Designing a nanobody against a Pleurotus MIT domain

The target is an MIT domain-containing protein from the fungus Pleurotus, and the sequence used may cover just one domain. The binding site lies on helices, spanning target residues L9 to V20 and D56 to L74, and mixes hydrophobic, polar and charged side chains.

Target sequence: MHGAEKGTLQQALSMAQEAVKLDTAKDSHGAVRAYIQSIKTLDTVIQRLTSSSQPDELQRVTSIRDTYIERVKLLSQRYSIPNEFNPQSQS

The binder is a 116-residue nanobody, numbered sequentially rather than by an antibody scheme.

Starting sequence: EVQLVESGGGLVQAGGSLGLSCSASGLIFSYAVMGWYRQAPGKQREFVARILLRGSTTYADTVKGRFTISRDNAKNTVYLQMNSLKPEDTAVYYCSSLTLLFQEYWGQGTLVTVSS

Predicted complex (target, then binder):
Amino acid sequence: MHGAEKGTLQQALSMAQEAVKLDTAKDSHGAVRAYIQSIKTLDTVIQRLTSSSQPDELQRVTSIRDTYIERVKLLSQRYSIPNEFNPQSQS
Amino acid sequence: EVQLVESGGGLVQAGGSLGLSCSASGLIFSYAVMGWYRQAPGKQREFVARILLRGSTTYADTVKGRFTISRDNAKNTVYLQMNSLKPEDTAVYYCSSLTLLFQEYWGQGTLVTVSS
């Protein structure tokens, strides 16, 4: 992993640490916001890993990004939190 | 302490089937990405299958259509059903977990031998 990718991954990890803390504390709105920030940062890492032919790390990072998306969808649906992964619930 | 314990390995003839299971403790199972890797003698460990929190799966090309990963969050258990086994599937199979903070945990492995 190159230095720029490593720095960006560390930013995504820092955001994820906040998200997990908020998730554990049952602050679902806060957790969703923090997970989404981490997802966006991980998208940058994934683009760079794809370009630099690092398939093992790409697979690892992609699985985590997808896991954050699944968690965002679950929390957003359960607590009716609109976002790009849960666009709108109708009443 | 996180512990992953595989079971179900053994000797099977080519074309046969075998089911592996992996029991997890010491982690929040429903928050973990679970997976299976394998290592054949003299080779590097390779990815086999992965299952995400809500059941989305990914497979190595070499096992697609023959292997199925599944999870039971109530039992903290992940499974690998292996069908149409080939001698090249012979390996030590490892259960893995990957936390939301990129921490990886591994089992000790279970040997699967596929005879021709």

All structures and binding outcomes here come from computation, not measurement. Each variant is built on and compared with the reference, the best design so far, which is initially the starting nanobody. Mutations always belong to the binder.

1. Problem: In CDR1, Y31 hydrogen-bonds to target D23 and V33 rests on target T67, while R54 in CDR2 lies against target E70 and makes a backbone hydrogen bond with it. What does Y31L+V33A+R54D do? Solution: It is predicted to be deleterious, and no reliable pose emerges. Losing a hydroxyl, shrinking a side chain and placing an acid near E70 could each contribute.

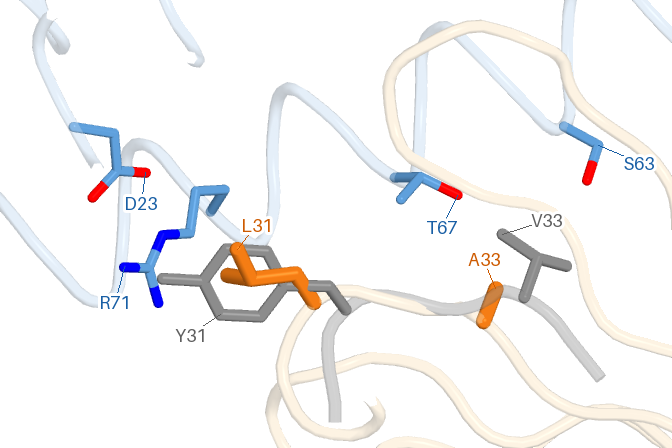
Y31L and V33A near target D23, S63, T67 and R71, with old side chains gray, new ones orange and target residues blue. Only one of the repeated predictions is pictured each time, with dashes for its possible hydrogen bonds; a bond that most other predictions lack is treated as absent in the text.

2. Problem: L52 in CDR2 lies against target D66 and E70. How does the aromatic replacement L52Y fare? Solution: The variant is predicted to bind more weakly, with no trustworthy placement. A rigid ring may fit this helix surface less well than leucine.

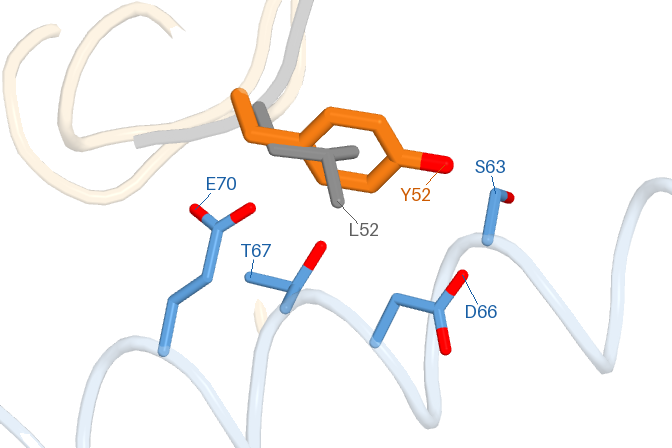
L52Y with target S63, D66, T67 and E70.

3. Problem: R54 meets target E70 through packing and a backbone hydrogen bond. What follows from R54K, which keeps the positive charge? Solution: The mutation is predicted to be deleterious, leaving the binding mode uncertain. Charge alone apparently does not capture what arginine contributes here.

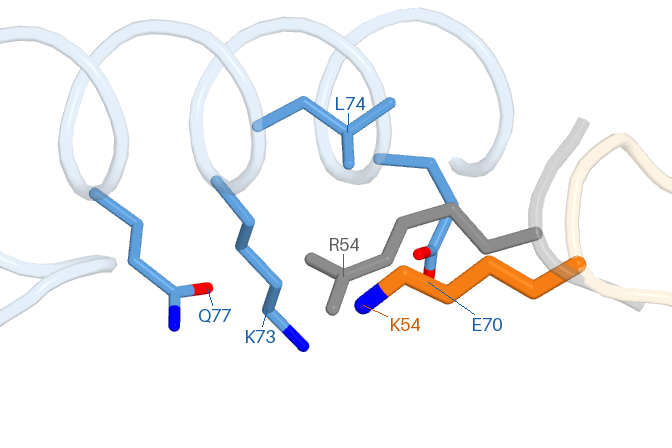
R54K with target E70, K73, L74 and Q77.

4. Problem: L101 in CDR3 sits against target L13, A16 and Q17. What is the effect of L101Y? Solution: Weaker binding is predicted, and the complex cannot be modelled with confidence. Tyrosine may be too long for a position so close to the helix.

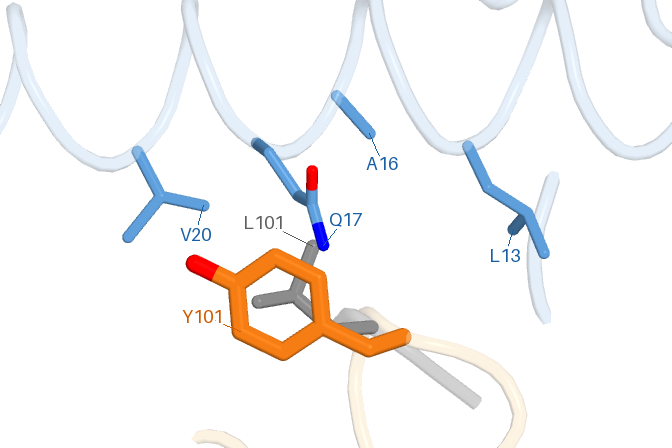
L101Y with target L13, A16, Q17 and V20.

5. Problem: In CDR3, L98 touches target R60 and I64, L100 touches V20, T67 and Y68, and L101 touches L13, A16 and Q17. How does L98Y+L100W+L101E compare? Solution: This combination is predicted to be deleterious and yields no dependable pose. Two large rings and a charge may disrupt a largely hydrophobic fit, though their effects cannot be separated.

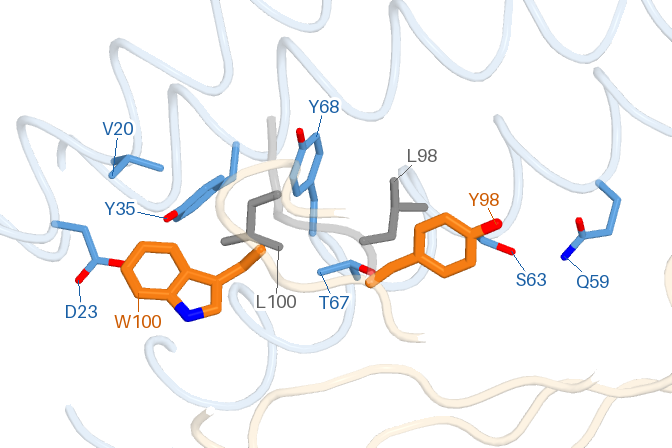
L98Y and L100W amid target V20, Q59, S63, T67 and Y68.

6. Problem: F102 in CDR3 nestles among target L9, L42, V61 and I64. What happens with F102R? Solution: The variant is predicted to bind more weakly, without a clear docking position. Burying a charge among these nonpolar side chains is probably costly.

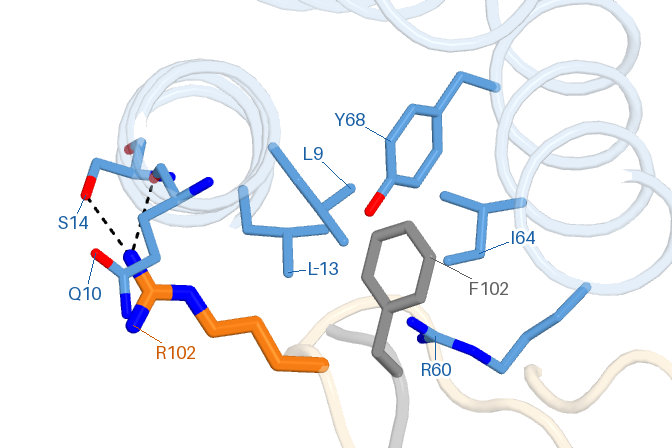
F102R with target L9, L13, R60, I64 and Y68.

7. Problem: The target neighbours of L52, D66 and E70, are both acidic. How does the positively charged L52R do? Solution: It is predicted to be deleterious, and no convincing pose is found. As with tyrosine, leucine's compact shape may matter more than new polar groups.

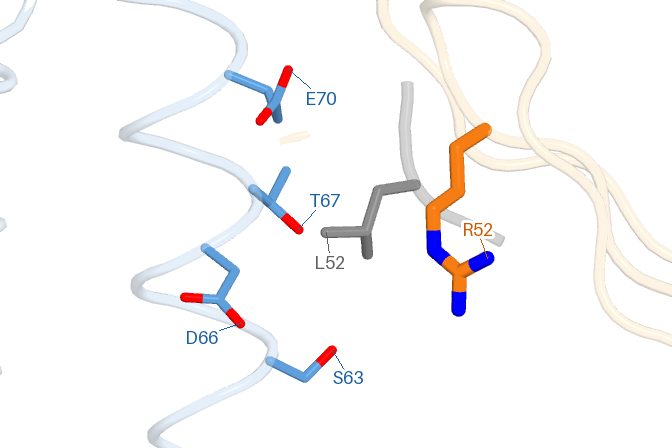
L52R with target S63, D66, T67 and E70.

8. Problem: Y31 hydrogen-bonds to target D23. What does Y31A do on its own? Solution: Binding is predicted to weaken, and the nanobody's placement becomes uncertain. Alanine, like the leucine in variant 1, cannot offer that side-chain bond, which suggests that it helps hold the starting design.

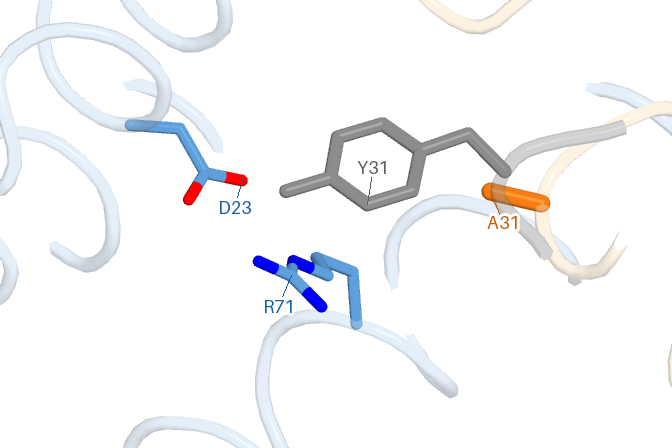
Y31A with target D23 and R71.

9. Problem: R54 contacts target E70, T99 in CDR3 grazes target I64, and F102 occupies the hydrophobic pocket beside it. What comes of R54L+T99V+F102P? Solution: The set is predicted to be deleterious, with no credible complex. Proline removes the aromatic ring and constrains the loop, a plausible cause, although the other mutations may share responsibility.

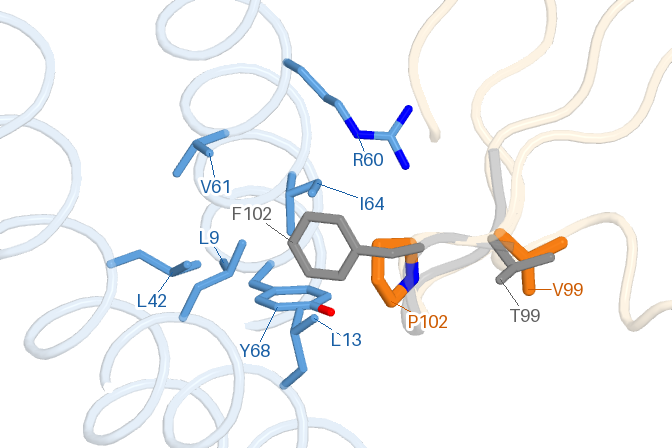
T99V and F102P near target L9, L13, L42, V61 and I64.

10. Problem: F102 contacts target L9, L42, V61 and I64. What does adding a hydroxyl through F102Y do? Solution: The variant is predicted to bind much more tightly and becomes the reference. Y102 keeps L9, V61 and I64, leaves L42, and reaches L13 and R60. Meanwhile, binder L100 loses its packing against T67 and Y68, and L101 loses L13. The ring probably preserves hydrophobic burial while its hydroxyl favors a position nearer the pocket's polar rim.

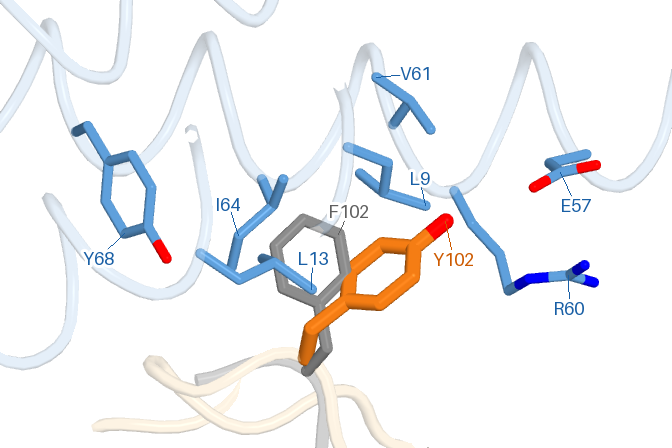
F102Y with target L9, L13, E57, R60, V61 and I64.

11. Problem: In the new reference, R54 lies against target E70. What is the result of reversing its charge with R54E? Solution: The mutation is predicted to be deleterious. E54 only brushes E70 and L74, although binder S56 gains a hydrogen bond to E70. Reduced packing may explain the result in this background.

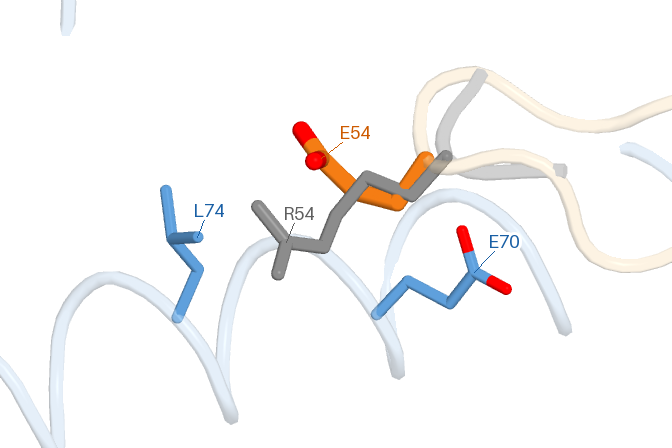
R54E with target E70 and L74.

12. Problem: R50 in CDR2 hydrogen-bonds to target S63 and forms a salt bridge with D66, L52 touches D66 and E70, and T99 grazes I64. How does R50Q+L52F+T99N perform? Solution: It is predicted to bind more weakly. Q50 hydrogen-bonds to Q59 and S63, F52 adds contact with S63, and N99 still only grazes I64. Smaller shifts include binder L98 leaving R60 and L100 regaining Y68. The lost salt bridge may outweigh the gains, but it is not tested alone.

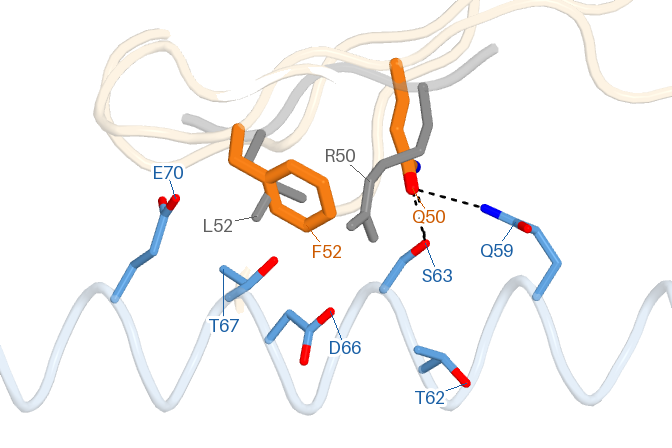
R50Q and L52F with target Q59, S63, D66 and E70.

13. Problem: V33 rests on target T67. What does the larger side chain of V33F bring? Solution: It is predicted to be strongly deleterious. F33 lies against S63 and I64 instead. Binder R50 trades its bonds to S63 and D66 for a salt bridge with D56 and contact with Q59. In the framework, F47 leaves Q59 and Y37 hydrogen-bonds to D56. The ring seems to push the nanobody out of register with the helix.

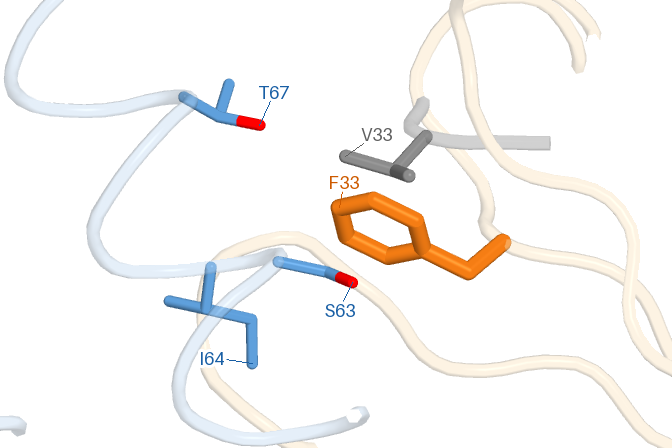
V33F with target S63, I64 and T67.

14. Problem: V33 touches target T67, R54 touches E70, and E104 in CDR3 forms a salt bridge with R60. What is the net effect of V33T+R54E+E104Q? Solution: The combination is predicted to be beneficial and becomes the reference. T33 hydrogen-bonds to T67, E54 packs against E70 and makes a backbone hydrogen bond with it, and Q104 touches R60 without the salt bridge. Binder Y37, R50 and L53 gain contacts with Q59, D66 and E70, respectively. Threonine's hydroxyl on a valine-sized frame is one possible explanation, but no mutation can take individual credit, and R54E alone was unfavorable.

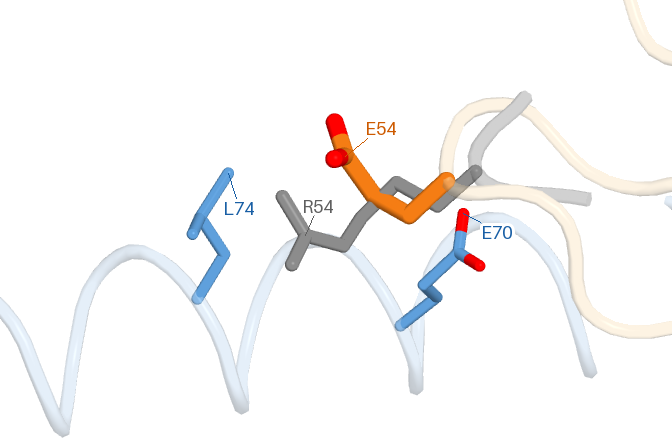
R54E with target E70 and L74.

15. Problem: E54 contacts target E70, and L100 touches V20 and Y68, making a backbone hydrogen bond with the latter. Y102 fills its pocket and now hydrogen-bonds to target E57 and, through a backbone contact, R60. What does E54D+L100V+Y102W do? Solution: Much weaker binding is predicted, with no reliable pose. The shorter side chains may fall short of their partners, and tryptophan may overfill the pocket.

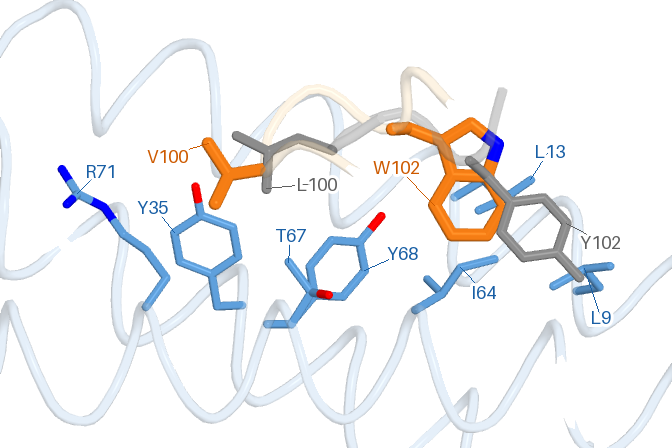
L100V and Y102W near target L9, L13, I64, T67 and Y68.

16. Problem: R50 bonds to target S63 and D66, while L100 and Y102 cover hydrophobic target residues including V20 and I64. How does R50E+L100Q+Y102H fare? Solution: It is predicted to be strongly deleterious, and the binding mode is unresolved. E50 could repel D66, and the two more polar CDR3 residues probably suit their surroundings poorly.

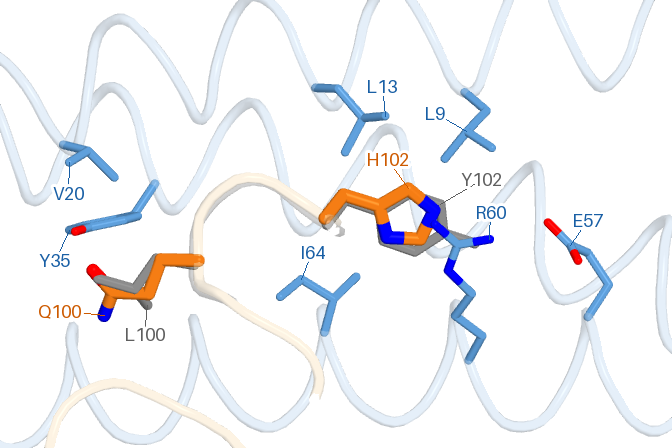
L100Q and Y102H overlaid on the reference pose, near target L9, L13, V20, E57 and I64.

17. Problem: In CDR2, R50 engages target S63 and D66, L53 touches T67 and makes a backbone hydrogen bond with E70, and S56 skims E70. What follows from R50N+L53M+S56R? Solution: The variant is predicted to bind far more weakly. R56 forms salt bridges with D66 and E70, N50 retains only the S63 bond, and M53 keeps T67. However, both backbone bonds linking positions 53 and 54 to E70 disappear, as do the binder's L52 contact with E70 and Y37 contact with Q59. New charge pairs apparently cannot replace the loop's close fit.

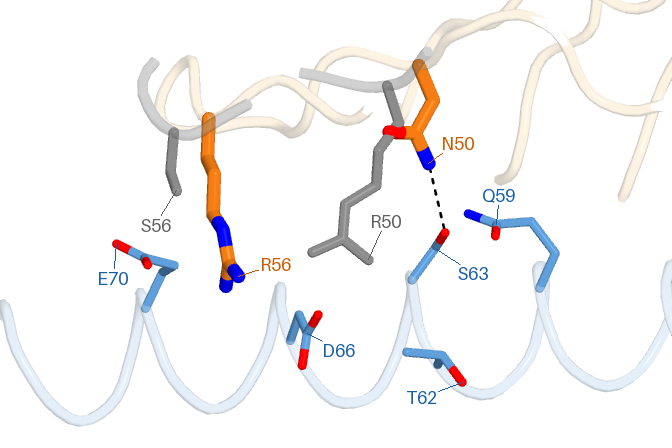
R50N and S56R with target Q59, S63, D66 and E70.

18. Problem: T33 hydrogen-bonds to target T67, T58 in CDR2 has no lasting target contact, and Y102 hydrogen-bonds to E57 from its pocket. What does T33A+T58S+Y102F do? Solution: It is predicted to be deleterious. A33 hardly reaches T67, S58 stays uninvolved, and binder Y37 leaves Q59. F102 keeps the pocket contacts but lacks the E57 bond. Both lost hydroxyl interactions may matter, and variant 10 independently supports tyrosine at 102.

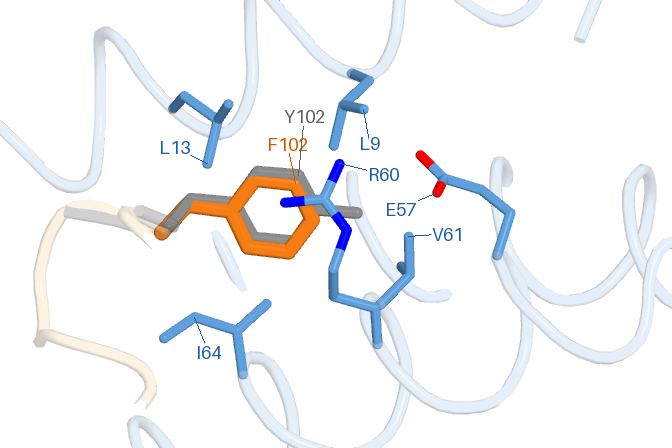
Y102F with target L9, L13, E57, R60, V61 and I64.

The best design overall is variant 14, which carries V33T+R54E+F102Y+E104Q. It is predicted to bind much more tightly than the starting nanobody, with a confidently modelled interface.

Final sequence: EVQLVESGGGLVQAGGSLGLSCSASGLIFSYATMGWYRQAPGKQREFVARILLEGSTTYADTVKGRFTISRDNAKNTVYLQMNSLKPEDTAVYYCSSLTLLYQQYWGQGTLVTVSS

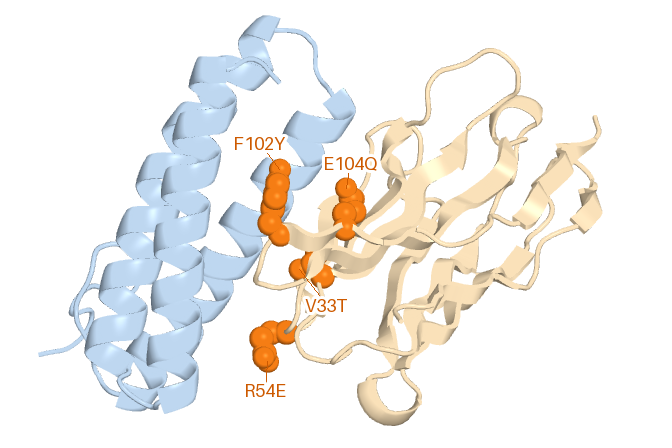
The final complex, with the target pale blue, the binder pale orange and side chains that differ from the start shown as orange spheres.

The predictions favor a hydrophobic CDR3 anchored by tyrosine at 102, with its ring among target L9, L13, V61 and I64 and its hydroxyl available to E57. Leucines at 98, 100 and 101 extend this contact across target I64, Y68, V20 and Q17. Charge at 102 and a larger ring at 101 are disfavored, as are the tested combinations placing proline, histidine or tryptophan at 102.

Along the helix carrying target S63 to E70, the predictions favor a small side chain at binder position 33, such as threonine bonding to T67, arginine at 50 facing S63 and D66, and leucines at 52 and 53, with CDR2's backbone bonds to E70 preserved. Framework Y37 and F47 rest on target Q59, and R45 pairs with D56. Y31 is worth retaining, while E54 and Q104 are supported only together with T33. Avoid bulk at 33 and 52, and do not assume that an acidic target patch will reward an added arginine.